Side-chain swaps in a minibinder against an invasion associated locus B family protein

The target is an invasion associated locus B family protein from Paracoccaceae.

Target sequence: MRSALFAICLFAALPAIAQDRAGNNTPGDWVVTHQKHFGLWDSVCDERAEADAMTRRCYIRYVDVFSPRPDFAAHFLFVTPEADGVRIEYGSEPGTRFARGGNRIESDGAVVWSTDRAACLTGGSCVFAGVEAADLYARLKQGGAWRFDFADRHGHIRSLDWNLAPFAEAAADFEAEAAARGLR

Starting binder: MESPVYRRFKRLISRFLLGEISAEELMEIVYKGTPNQQNMFWNIFFDLMMNYSEEELEELLEELEEEGEF

A model of the two together, with the target as the first chain:
Amino acid sequence: MRSALFAICLFAALPAIAQDRAGNNTPGDWVVTHQKHFGLWDSVCDERAEADAMTRRCYIRYVDVFSPRPDFAAHFLFVTPEADGVRIEYGSEPGTRFARGGNRIESDGAVVWSTDRAACLTGGSCVFAGVEAADLYARLKQGGAWRFDFADRHGHIRSLDWNLAPFAEAAADFEAEAAARGLR
Amino acid sequence: MESPVYRRFKRLISRFLLGEISAEELMEIVYKGTPNQQNMFWNIFFDLMMNYSEEELEELLEELEEEGEF
Repeated sequence: MRSALFAICLFAALPAIAQDRAGNNTPGDWVVTHQKHFGLWDSVCDERAEADAMTRRCYIRYVDVFSPRPDFAAHFLFVTPEADGVRIEYGSEPGTRFARGGNRIESDGAVVWSTDRAACLTGGSCVFAGVEAADLYARLKQGGAWRFDFADRHGHIRSLDWNLAPFAEAAADFEAEAAARGLR
Repeated sequence: MESPVYRRFKRLISRFLLGEISAEELMEIVYKGTPNQQNMFWNIFFDLMMNYSEEELEELLEELEEEGEF
């Protein structure tokens, strides 16, 4: 950690680490500076001293955890700020498999958004950026229910519903706190 | 060097991911934590969930239980 050449190489590699981890899913000694709950939607900011600077983060976090034996399901969403909008990461436990149409947002009994991207229909992480993230973010603010129909890693059929009614308030809090820290 | 709380969360999460405790039991403990402890919990949770096989979790839990909590 000591040579200038080594430190320069480490800084050059940091973008890859940042790309792979959204919100608070990185290890380390992050100190929470803001946390507010909106139902199961959390608006969180934290910070950590890194090298010669304080790194500050803000994000929306939703984690749906349950443990029926022998199966497991954790579905998650992170929203993080970017210079011109947001980045959204959706994910589920490795081994999760969605039916076609099994990952969608419904409002007033109609599907108003859905995804057929392979990364979003199998376990792991699915990332939205740019226009796609902006469209999804706007959709989430309109409320409704995000519905998931899938087979867990053990092959058991599962359904989950995420209530989007609190999301707009969480988003407002997140945007204010990120702006206050110069993150957007 | 990991703190006692960090090691306790690793043990708890490993037991959950192996099906030894329920989601209700897990979340009751998490929500009693301070904001910093809750943040630490989620960091460990995602690392173990995304990056550890069941065999690796079993080995980790064995090591943590041999060391004890008291």

All structures and binding outcomes here come from computed models, not from measurements.

1. Trp42Gln changes a residue in the binder's third helix that rests against target strand residues Arg61, Val63 and Val65. The variant's predicted binding underperforms the template, here the starting design. No reliable pose emerges, probably because glutamine cannot cover the valines as a broad indole ring does. Trp42 stays.

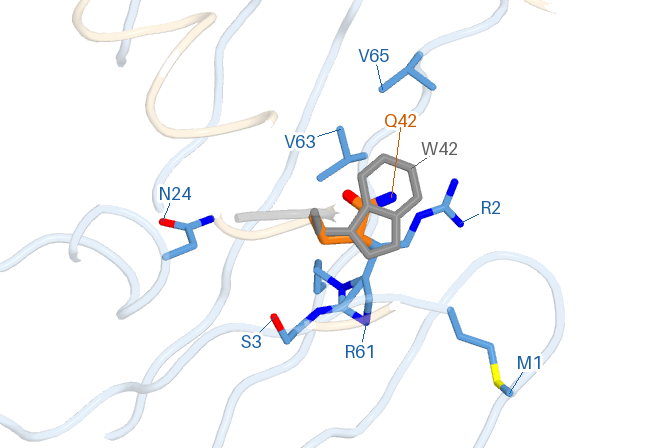
Trp42Gln near target Arg61, Val63 and Val65, with the old side chain gray, the new one orange and target residues blue. Here and below, any dashes link polar atoms that lie close in one sampled model; the text follows the consensus of the predictions, so the two can differ.

2. Phe16Leu, in the first helix, replaces a ring touching target Val65 and Phe72. One would expect this variant to bind more tightly than the template. Leucine touches only Phe72, so added contact is not the explanation; a smaller hydrophobic side chain may simply fit more comfortably. This becomes the template.

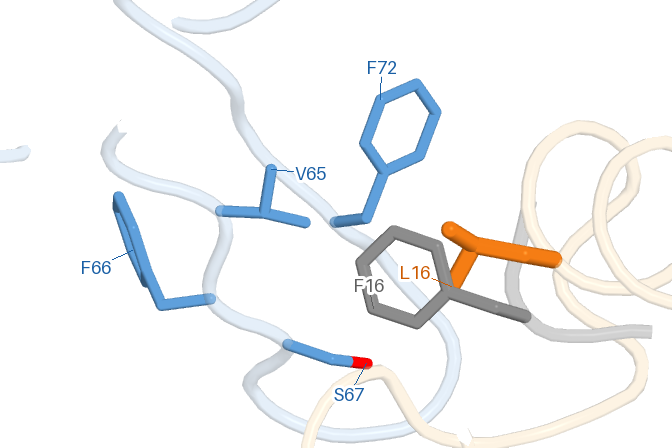
Phe16Leu beside target Val65 and Phe72.

3. Asn51Leu alters a third-helix residue with no consistent target contact. The variant is predicted to preserve affinity. Leucine finds no steady partner either, so its extra hydrophobicity presumably goes unused. The template keeps Asn51.

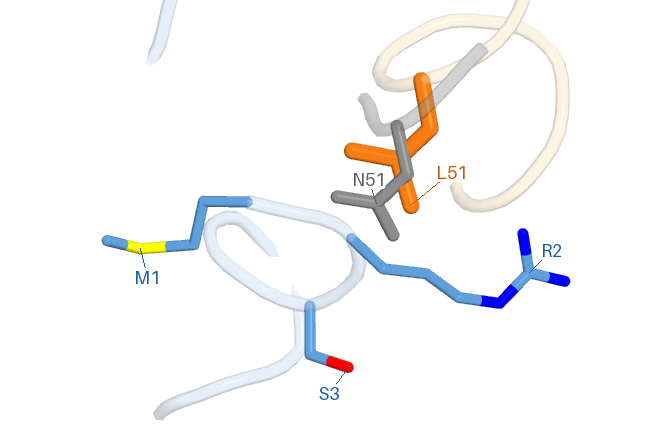
Asn51Leu with target Met1, Arg2 and Ser3.

4. Tyr52Phe removes the hydroxyl from a binder loop residue that makes no lasting contact with the target. Modelled binding parallels the template. Phenylalanine also stays unengaged, suggesting that the hydroxyl matters little to the interface. The swap is not kept.

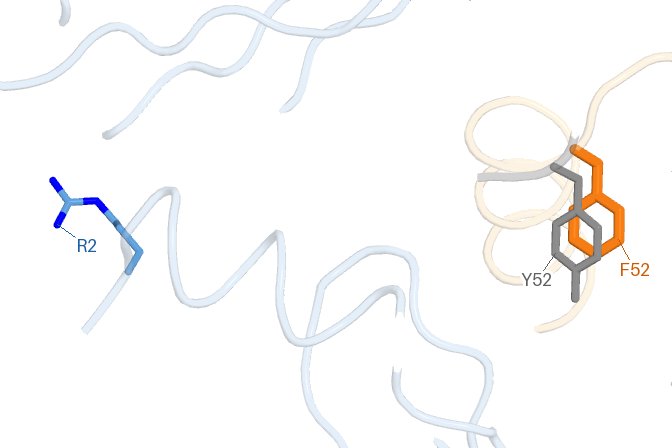
Tyr52Phe with target Arg2.

5. Phe46Trp enlarges a third-helix ring lying against target Asn25, Val63, Phe76 and Phe78. One would expect much weaker binding than with the template. The model no longer settles on a trustworthy placement. This largely hydrophobic patch seems closely matched to phenylalanine, with little room for a bigger ring. Phe46 stays.

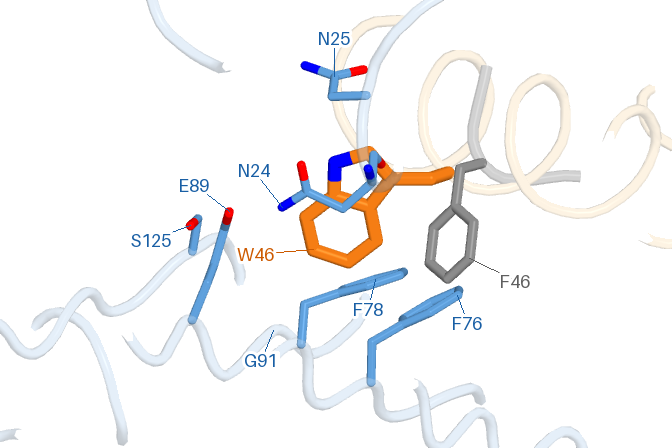
Phe46Trp near target Asn25, Phe76 and Phe78.

6. Phe45Leu shrinks the neighboring residue, which touches target Val65 and Ala74. The predictions class this variant as affinity-lowering. The pose shifts, and leucine meets target Phe72 instead. Binder Ala23 trades target Val65 and Phe66 for Phe72, while binder Glu24 gains a salt bridge to target Arg69. The ring's reach is probably needed to seat the helix on the strands, so Phe45 stays.

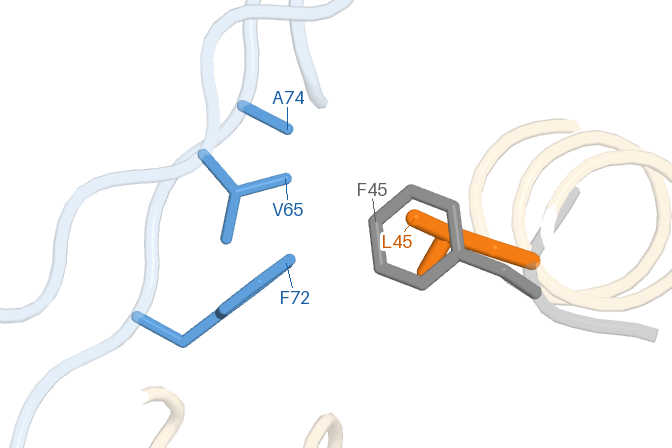
Phe45Leu with target Val65, Phe72 and Ala74.

7. Phe46Tyr adds a hydroxyl to the ring that contacts target Asn25, Val63, Phe76 and Phe78. Its computed binding falls short of the template's. Tyrosine keeps both phenylalanine contacts and hydrogen bonds to target Glu89, and binder Ser22 picks up target Arg69, but Asn25 and Val63 are lost. As with tryptophan, a larger, partly polar ring appears to fit poorly. The swap is dropped.

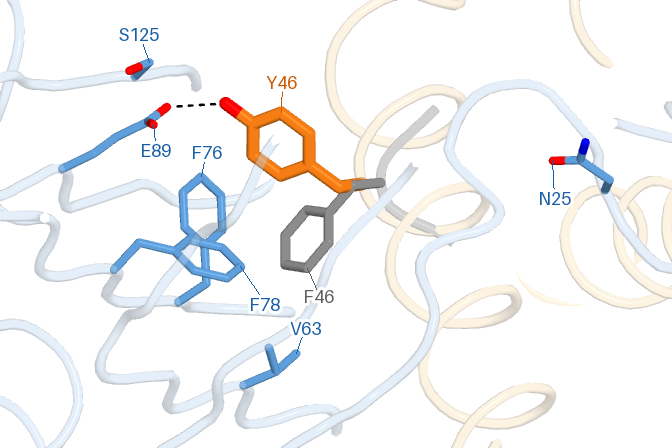
Phe46Tyr among target Val63, Phe76, Phe78 and Glu89.

8. Gln38Tyr replaces a third-helix residue that only grazes target Gln35 and His37. The variant would be expected to bind more weakly than the template. Tyrosine leans on His37 and hydrogen bonds to target Asp42, but the pose moves and binder Pro35 loses target Val32. Accommodating the ring may cost more than its contacts return. Gln38 stays.

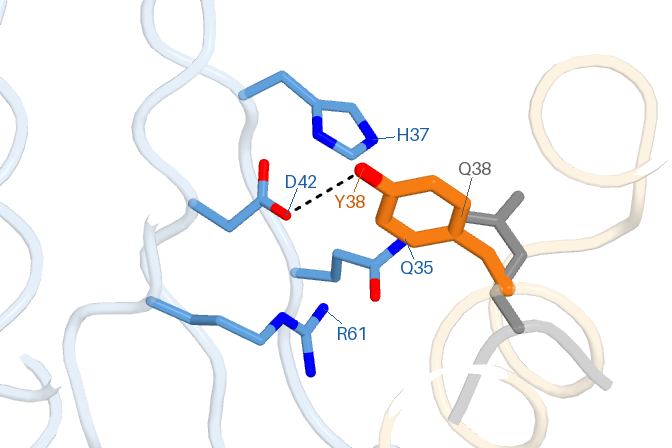
Gln38Tyr near target Gln35, His37 and Asp42.

9. Leu16Arg puts a positive charge where leucine touches target Phe72. The prediction is a large drop in affinity. No dependable pose is found, plausibly because a long, charged side chain is costly to bury beside this hydrophobic loop residue. Leu16 stays.

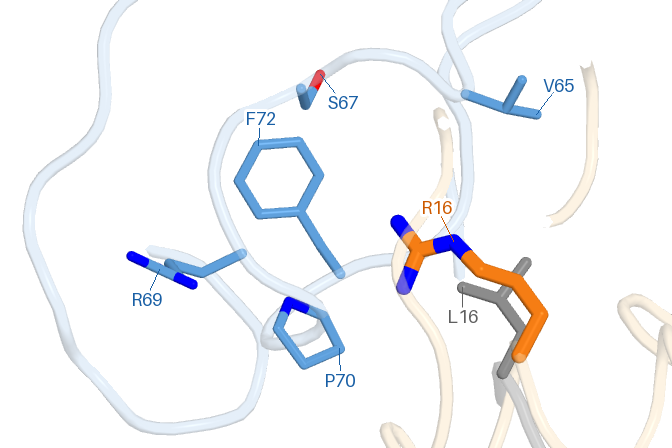
Leu16Arg near target Val65, Ser67 and Phe72.

10. Met50Phe changes a third-helix residue touching target Phe76 and loop residue Gly124. In the model, its binding outperforms the template. Phenylalanine keeps both partners and reaches target Pro94, although binder Met49 loses Phe76. A flat, rigid ring likely covers this aromatic, proline and glycine surface better than flexible methionine. The new template carries Leu16 and Phe50.

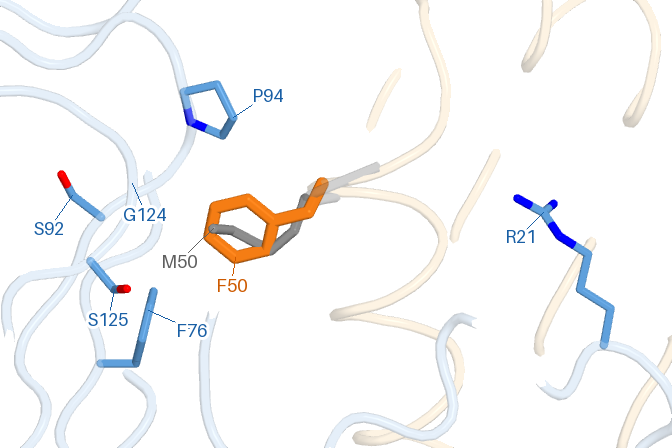
Met50Phe with target Phe76, Pro94 and Gly124.

11. Asn39Leu replaces a third-helix amide that touches target Val32 and hydrogen bonds to target Tyr59. One would expect tighter binding than with the template. The pose shifts, and leucine gives up the hydrogen bond to lie against target Trp30, Val32 and Asp46. Binder Phe45 also gains target Phe72. Covering the tryptophan and valine appears to be worth more than the polar link. Leu39 joins the template.

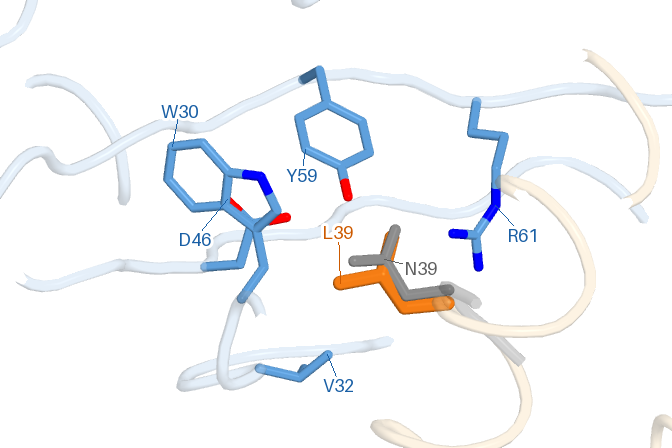
Asn39Leu among target Trp30, Val32, Asp46 and Tyr59.

12. Leu17Phe alters a first-helix residue that touches target Phe72 and makes a backbone hydrogen bond with target Arg153. The variant is modelled as affinity-preserving. Both interactions survive, while binder Phe45 loses Phe72. Either hydrophobic side chain seems adequate, and the hydrogen bond needs no particular one. The template keeps Leu17.

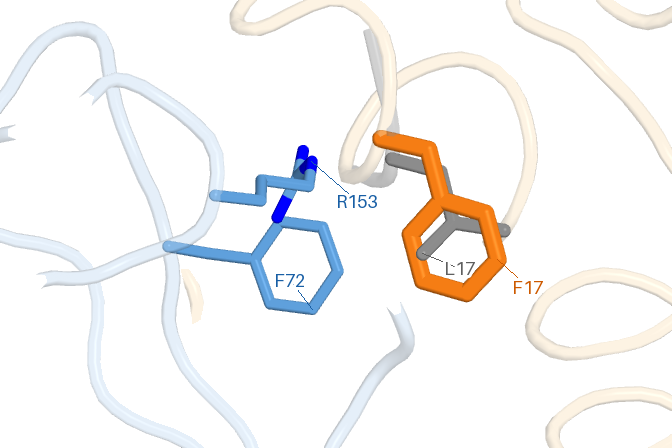
Leu17Phe beside target Phe72 and Arg153.

13. Leu16Trp brings a bulky ring to the position touching target Phe72. Predicted binding falls far below the template's. Tryptophan contacts target Val65, Ser67 and Phe72 and hydrogen bonds to Ser67, yet the pose shifts and binder Leu17 loses its backbone bond to target Arg153. The extra bulk probably pushes the helix out of its preferred position. Leu16 stays.

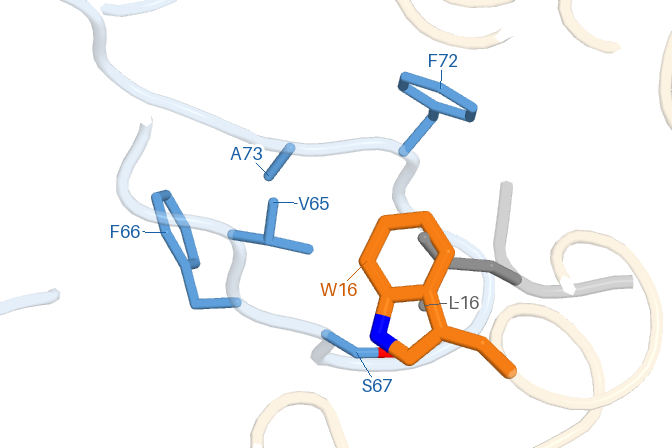
Leu16Trp with target Val65, Ser67 and Phe72.

14. Leu16Tyr offers a phenol ring in place of the same leucine contact with target Phe72. Weaker binding than the template's is expected. Tyrosine touches target Val65 and Phe72 and hydrogen bonds to the backbone of Phe66. The pose shifts, with binder Met27 gaining Val65 and binder Phe45 losing Phe72. Every ring tried here trails leucine, which suggests that fit counts for more than added contacts. The swap is dropped.

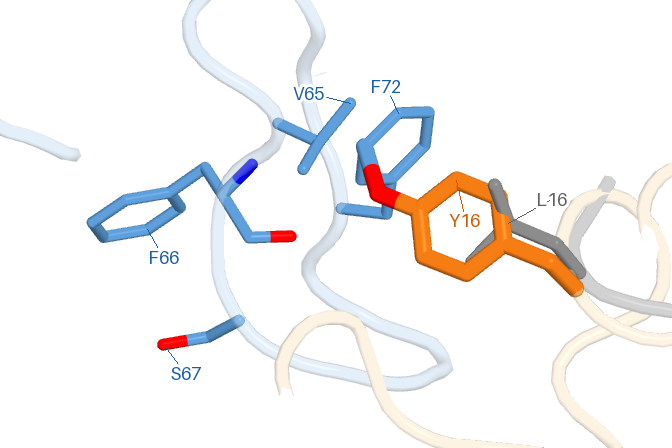
Leu16Tyr with target Val65, Phe66 and Phe72.

15. Tyr52Phe returns on the current template, where the loop tyrosine still has no regular target partner. Again it is predicted to leave affinity about the same. Phenylalanine makes no steady contact itself. Binder Phe46 and Phe50 gain target Ala18 and Leu14 respectively, with no evident benefit or clear link to the swap. Tyr52 stays.

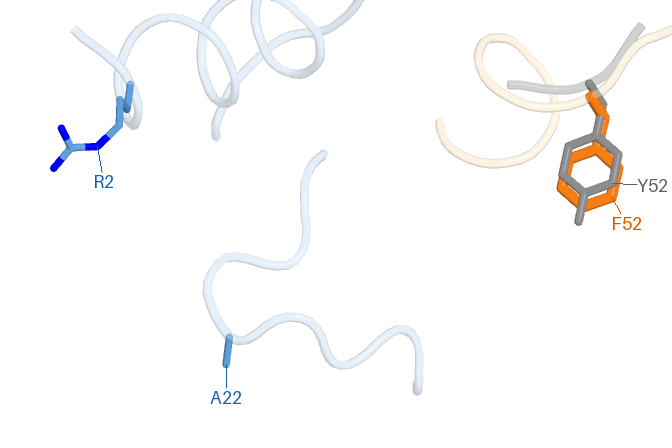
Tyr52Phe with target Arg2 and Ala22.

The best design overall is Phe16Leu/Asn39Leu/Met50Phe. It is predicted to bind far better than the starting design, and its interface is modelled with confidence.

Final binder: MESPVYRRFKRLISRLLLGEISAEELMEIVYKGTPNQQLMFWNIFFDLMFNYSEEELEELLEELEEEGEF

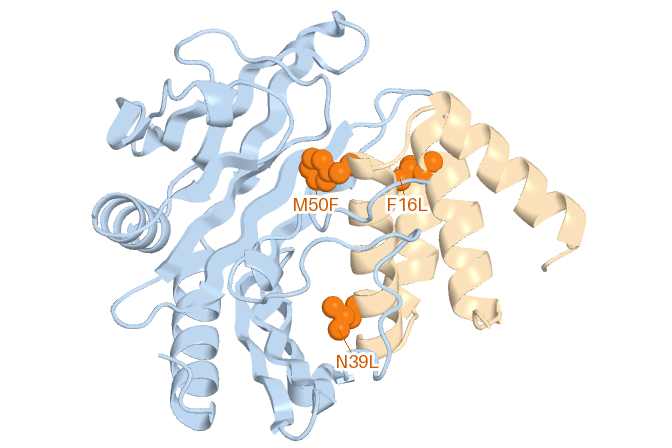
The final complex, with the target pale blue, the binder pale orange and side chains that differ from the start as orange spheres.

The predictions favor a binder that lays a hydrophobic helix face across the target's strands. Its aromatic core is Trp42 over target Arg61, Val63 and Val65; Phe45 over Val65, Phe72 and Ala74; and Phe46 over Val63, Phe76 and Phe78. On one side, leucine is favored at binder position 39, against target Trp30 and Val32. On the other, phenylalanine is favored at 50, against target Phe76, Pro94 and Gly124.

Beside target Phe72, the models prefer compact, nonpolar leucine at binder position 16 and accept leucine or phenylalanine at 17. Hydrogen bonds from binder Leu17, Ala23, Asn36 and Gln38 to target Arg153, Ser67, Val32 and Gln35, respectively, round out the final interface, though their individual worth is not established. The swaps tried at binder positions 51 and 52 make little predicted difference.

The predictions argue against shrinking the binder's rings at 42 or 45, enlarging the one at 46, and placing a ring or an arginine at 16. They also warn against chasing hydrogen bonds with bigger side chains: tyrosine at 16, 38 or 46 and tryptophan at 16 each gain one, yet each lowers predicted binding.